Side-chain changes in a minibinder for nitric oxide dioxygenase

The surface that this minibinder covers on a Roseobacteraceae nitric oxide dioxygenase is mostly helical, with leucines and aromatic rings lying among charged side chains. The binder has 75 residues in three helices. All structures and outcomes here are computed, and none has been checked by experiment.

Target sequence: MPPSQQELARVKQSFEDLRPHHEPTSYDFYEELFARAPELRQLFRDDLKGQGMRFMNTLGLVLDDMTNPNGTTVDYAELGHLHTTLGVRQAHFEPMEDALMASLGKKLGNEFTADLEEAWRNAFRAFSKKLIEAGDIPA

Starting binder sequence: SYSEEDLKEMKEMFNEIEDKLEDKLEKAIEEGASEEEIEEADKKLDYFYFLKSFLLAGIFDIEVIRAFYEARMKQ

Computed backbone of the complex, before any changes:
Amino acid sequence: MPPSQQELARVKQSFEDLRPHHEPTSYDFYEELFARAPELRQLFRDDLKGQGMRFMNTLGLVLDDMTNPNGTTVDYAELGHLHTTLGVRQAHFEPMEDALMASLGKKLGNEFTADLEEAWRNAFRAFSKKLIEAGDIPA
Amino acid sequence: SYSEEDLKEMKEMFNEIEDKLEDKLEKAIEEGASEEEIEEADKKLDYFYFLKSFLLAGIFDIEVIRAFYEARMKQ
């Protein structure tokens, strides 16, 4: 289901609440990824802090774009076509969503309620849908 | 899961892409490129690490990663 404006506002607020601590949140995301697939750690350079901040910067741009319907800072066609060129399939978005939710839950603790998690999942799925449509990402 | 050889190949491919993007940013700064050009190069690094993390969280296929490398390095 597409996220409501209230859901998007809550998602953006929770992301902004994390902004002073983006480094720790991005590190938790990578720790969740490596817990699921430890062999992937060697694919990342030693500066996980810097790489994670770059990941969070992009996520912030995506969320800003979703909460401001008159502006766009994300080229979904370029991003989506790159995914299609690389053979990404629609099913690949589910593990990414799950890793992000686990990281948010770990960082936000009791504030990561079922309602907030649902809002984040709806926002990520709306992003994924835009990417899939703009890039013609196959099933 | 990936073999040790697949992981080594993936590591080398990512390192080459990262080196190219970092070199582009560094050269833009050193040569006094416009603020827009520096921001563009910096944004490509942001974008790449988002894609890398996203790709690895959902994809374990070396052929997908090899195709990504070929697409980036052939530009």

Each mutant changes one binder residue and is compared with the working design, the best sequence so far.

E18R, in the first helix, lowers predicted affinity. Glu18 lies against the target's Arg45 and forms a salt bridge with it. The mutant has no reliable modelled pose, but repulsion between the two arginines is a likely cause.

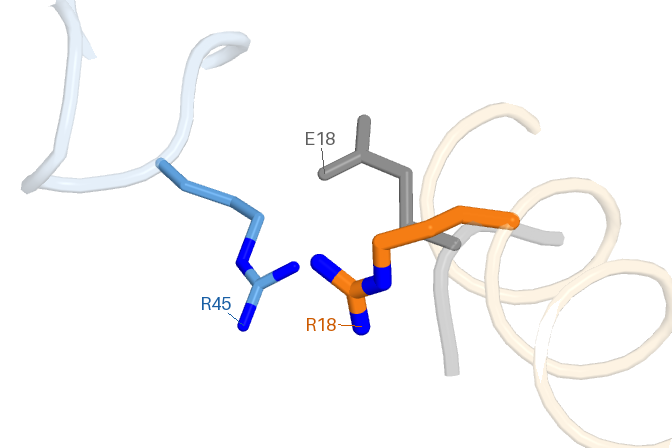
E18R beside target Arg45, with the old side chain gray, the new one orange and the target blue. These views use one predicted model apiece and draw its polar contacts as dashes; the text goes by what most predictions agree on, which may be fewer bonds.

K52F, in the second helix, is disfavored by the calculation. Lys52 donates a hydrogen bond to the backbone of target Leu43 and rests against target Phe44. Phenylalanine cannot supply that bond, which may explain the result, although the ring's placement is uncertain.

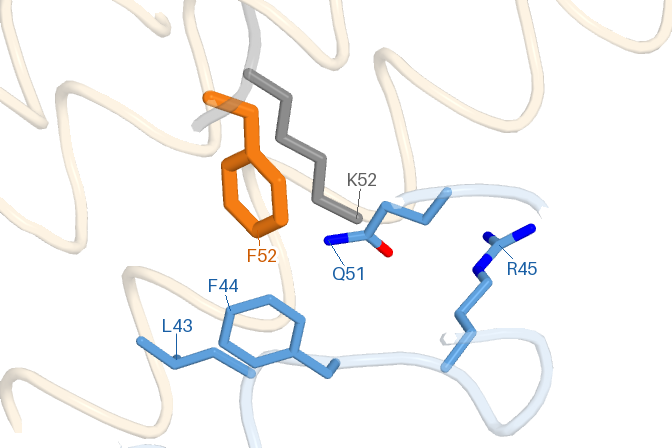
K52F near target Leu43, Phe44, Arg45 and Gln51.

N15D leaves predicted affinity about the same. In the first helix, Asn15 hydrogen-bonds to target Arg45. Aspartate keeps a backbone hydrogen bond and trades the other bond for a salt bridge, while binder Leu56 loses contact with target Leu40. The extra charge brings no evident advantage, so Asn15 stays.

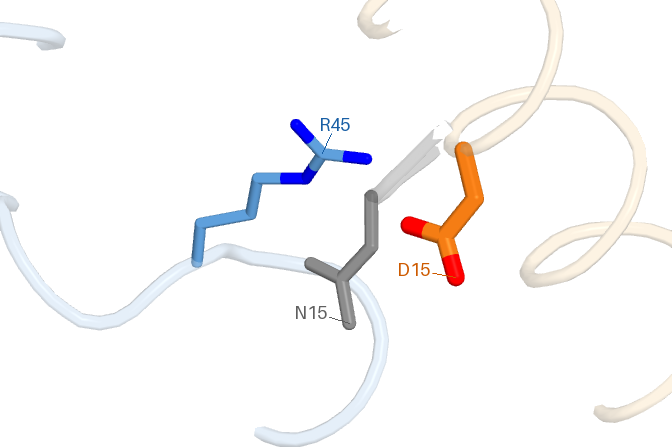
N15D beside target Arg45.

F60I, in the loop after the second helix, also makes little difference to the calculation. Neither side chain touches the target consistently in this background, which fits the neutral result. Phe60 is retained.

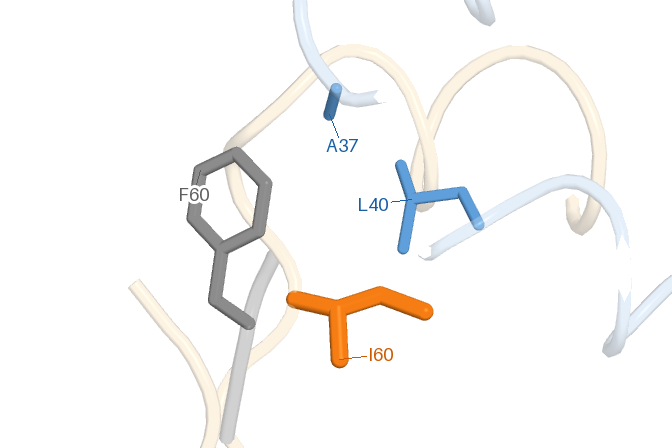
F60I with target Ala37 and Leu40.

With G58M, in the same loop, the modelled interaction gets weaker. Gly58 only grazes target Pro95, and the mutant cannot be placed with confidence. There may be too little room for methionine, or the loop may need the backbone angles that glycine allows.

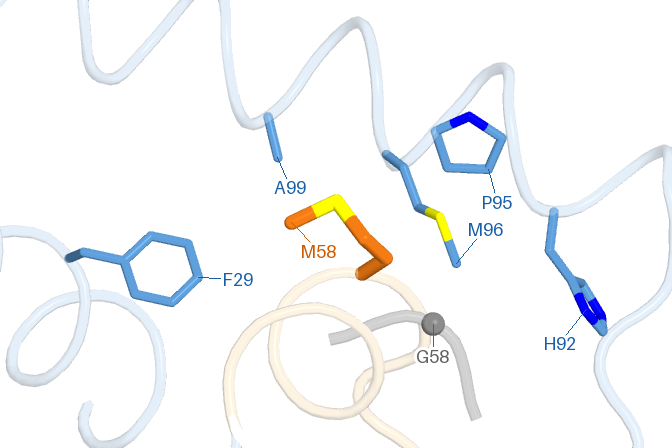
G58M near target His92, Pro95 and Met96.

N15Y ranks about level with the working design and is not kept. Tyrosine preserves the backbone hydrogen bond to target Arg45, lies against target Phe44 and Arg45, and bonds to the Phe44 backbone. However, binder Glu18 loses its packing on that arginine and binder Glu22 its salt bridge, so gains and losses may cancel.

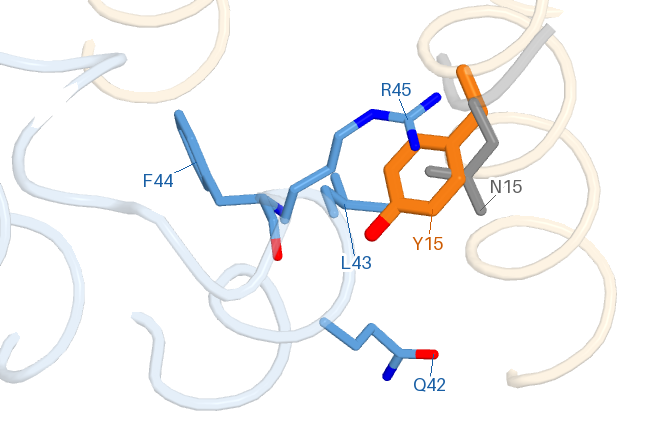
N15Y near target Phe44 and Arg45.

Predicted affinity is lower for E18K. Lysine replaces an acidic partner of target Arg45 with a positive charge, and no dependable pose emerges. Both basic replacements fare worse than glutamate, suggesting that charge matters here.

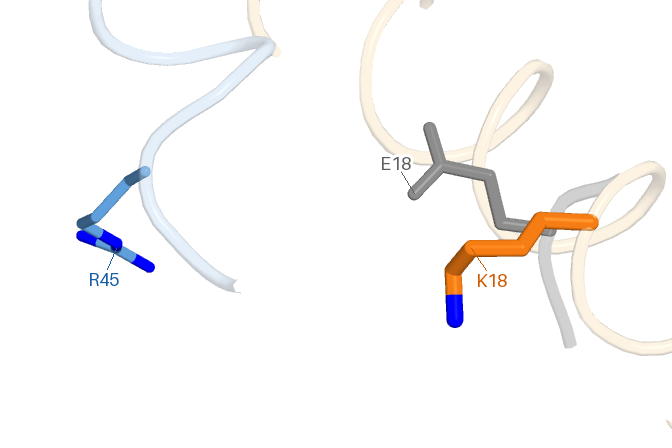
E18K beside target Arg45.

S53A, in the second helix, raises predicted affinity. Ser53 hydrogen-bonds to target Tyr30 and touches target Phe55, whereas alanine gives up the bond and nestles against target Phe29 and Phe55. Burying a hydroxyl costs its interactions with water, and among these rings the hydrogen bond may not repay that cost. Ala53 joins the working design.

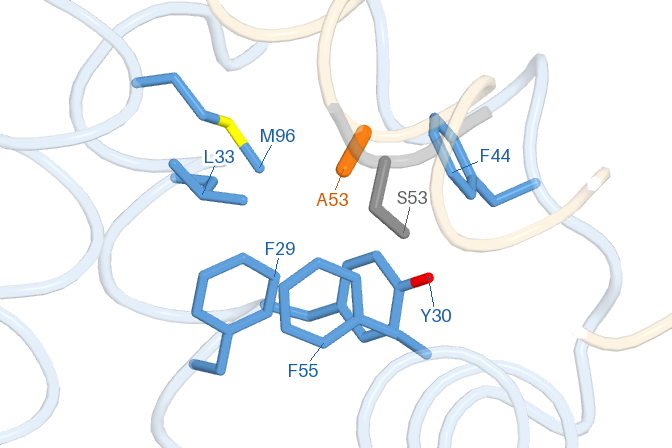
S53A among target Phe29, Tyr30 and Phe55.

K44Y, earlier in that helix, is strongly disfavored by the calculation. Lys44 forms a salt bridge with target Glu78, which a neutral tyrosine cannot reproduce. Lost charge pairing and added bulk could both contribute, but the mutant's pose is too uncertain to separate them.

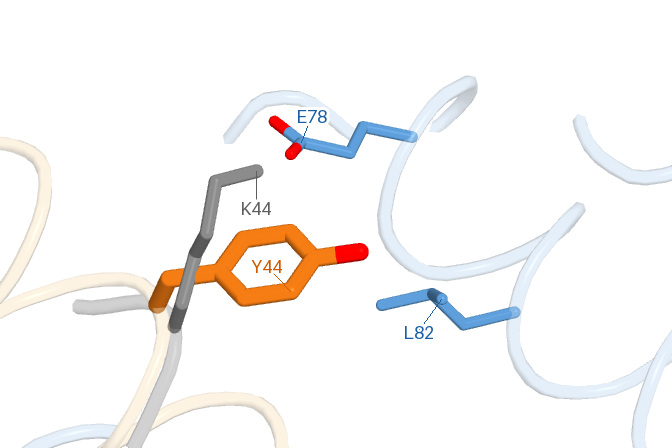
K44Y near target Glu78 and Leu82.

E22S weakens the modelled interaction. Glu22, in the first helix, makes another salt bridge to target Arg45, while the short, neutral serine finds no lasting partner. Binder Tyr47 also loses its packing against target Glu78. The acid appears useful, though N15Y suggests that new contacts can offset the loss of its bridge.

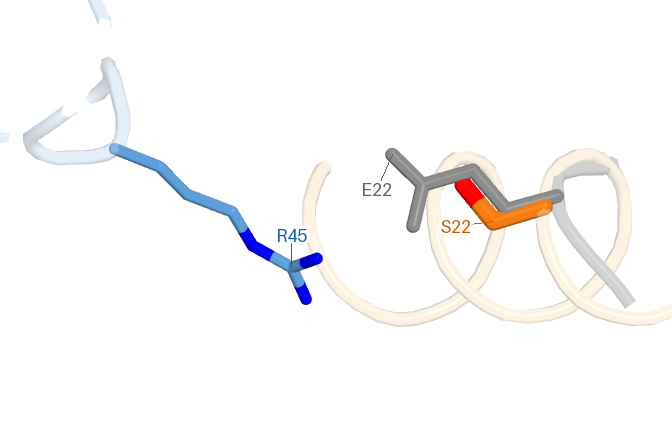
E22S beside target Arg45.

Y47A gives a much lower predicted affinity. From the second helix, Tyr47 lies against target Thr58, Glu78 and Leu79 and hydrogen-bonds to the backbone of target Asp75. The mutant yields no trustworthy pose, but a methyl group could neither cover that surface nor make that bond.

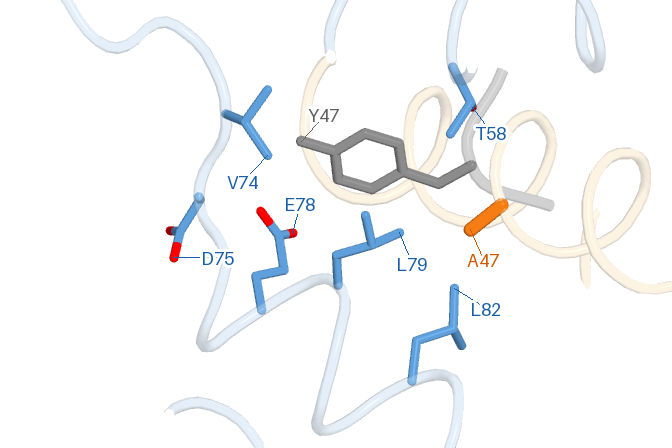
Y47A near target Thr58, Asp75, Glu78 and Leu79.

The calculation disfavors F50M, one helical turn further on. Phe50 fits among target Phe55, Thr58, Leu79, His83 and Phe127, and methionine keeps all of these except Leu79 and His83. Binder Phe54 also changes partners, from target His83 and Phe93 to target Phe29 and Phe55. A broad, rigid ring probably fills this pocket better than a flexible chain and helps position its neighbor.

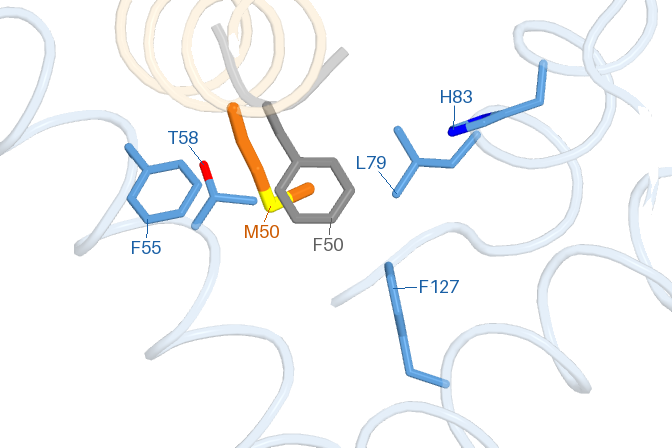
F50M among target Phe55, Thr58, Leu79, His83 and Phe127.

With I59H, in the loop after the second helix, the modelled interaction gets much stronger. Ile59 rests against target His92, yet histidine only brushes it, so direct contact does not explain the gain. Instead, binder Phe54 and Ala57 now reach target His92, and binder Phe14 switches from target Leu43 to Leu86, while binder Asp46 and Tyr47 lose contacts with target Thr58. The mutation may let the binder settle differently across the site. His59 is carried forward with Ala53.

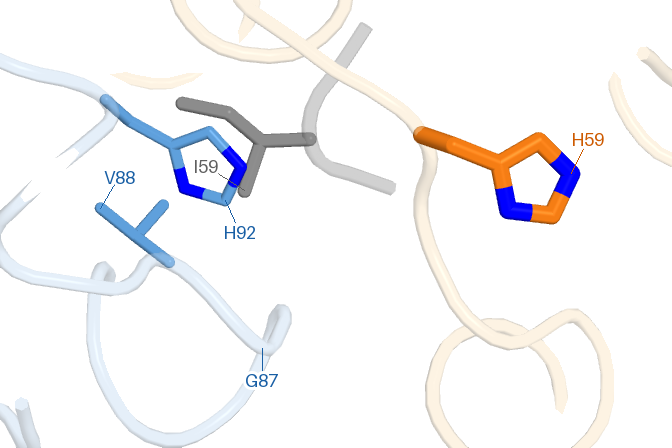
I59H near target Gly87, Val88 and His92.

Y47L sharply lowers predicted affinity. In the new working design, Tyr47 lies along target Asp75, Glu78 and Leu79, still bonded to the Asp75 backbone. Leucine keeps only the Leu79 contact and adds a backbone hydrogen bond to target Thr58. Binder Lys43 also loses its salt bridge to target Glu78. Hydrophobic character alone seems insufficient at position 47.

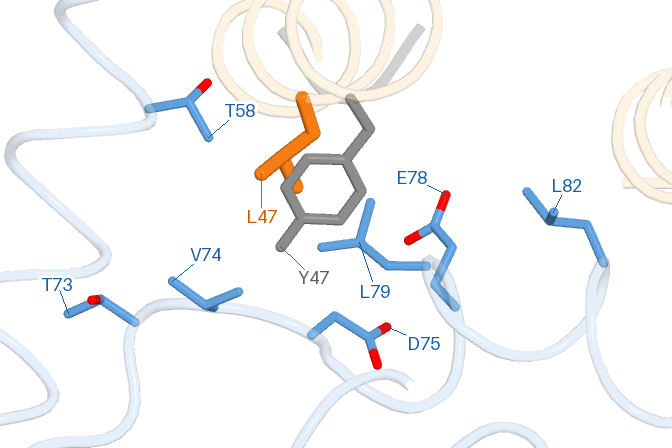
Y47L near target Thr58, Asp75, Glu78 and Leu79.

Y47K is heavily disfavored by the calculation as well. Lysine forms a salt bridge with target Glu78, but the tyrosine's packing and hydrogen bond disappear, as does the bridge from binder Lys43. Together, the replacements suggest that this position needs a large ring with a polar tip, although none separates the ring's contribution from the hydroxyl's.

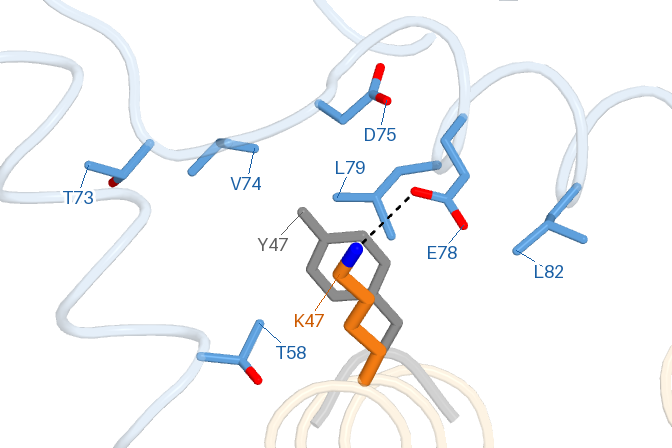
Y47K near target Asp75, Glu78 and Leu79.

M13L, in the first helix, makes the modelled interaction much weaker. Neither residue has a persistent target contact, so the cause is unclear. Binder Phe14 shifts from target Leu86 back to Leu43, and binder Arg72 leaves target Leu82, although binder His59 and Val64 gain contacts. The branched leucine may alter how the binder's own helices fit together.

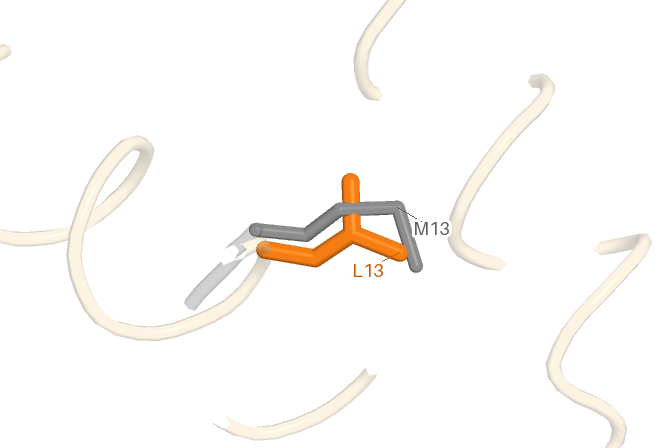
M13L, with no target residue close enough to be drawn.

Predicted affinity is far lower with F14Y. Phe14, in the first helix, sits against target Leu86, which tyrosine scarcely reaches. Binder Asp46 regains a backbone hydrogen bond to target Thr58, evidently without compensating. The added hydroxyl is probably hard to accommodate in these nonpolar surroundings.

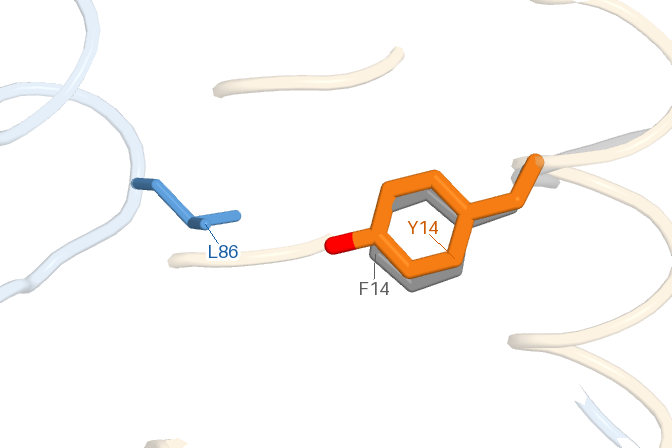
F14Y beside target Leu86.

The best design in the series carries S53A and I59H. Its predicted affinity is far higher than that of the starting sequence, and its interface is modelled with confidence.

Final binder sequence: SYSEEDLKEMKEMFNEIEDKLEDKLEKAIEEGASEEEIEEADKKLDYFYFLKAFLLAGHFDIEVIRAFYEARMKQ

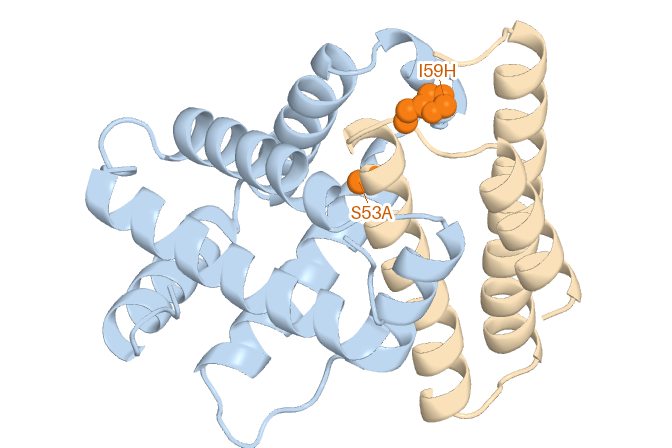
The final complex, with the target pale blue, the binder pale orange and the side chains changed by S53A and I59H as orange spheres.

Against this target, the predictions favor a second helix with a largely nonpolar center. Phe50 fills the pocket around target Phe55 and Phe127, supported by binder Leu51, Phe54 and Leu56, and position 53 does better with a small nonpolar side chain than with serine. Tyr47 provides both an aromatic surface and a hydrogen bond to the target backbone. Outside this helix, the calculation prefers glycine at 58, histidine at 59, methionine at 13 and phenylalanine at 14, even though some of these have little direct contact with the target.

Around that center, the predictions favor complementary charges, with binder Glu18 and Glu22 facing target Arg45 and binder Lys44 facing target Glu78. Binder Asp42 and Asp46 likewise pair with target Arg54, though neither is varied here. Positions 15 and 60 tolerate the changes tried in the starting background. The changes to avoid are a positive charge at 18, a large side chain at 58, aromatic replacements for Lys44 or Lys52, a hydroxyl on Phe14, and loss of the rings at 47 and 50.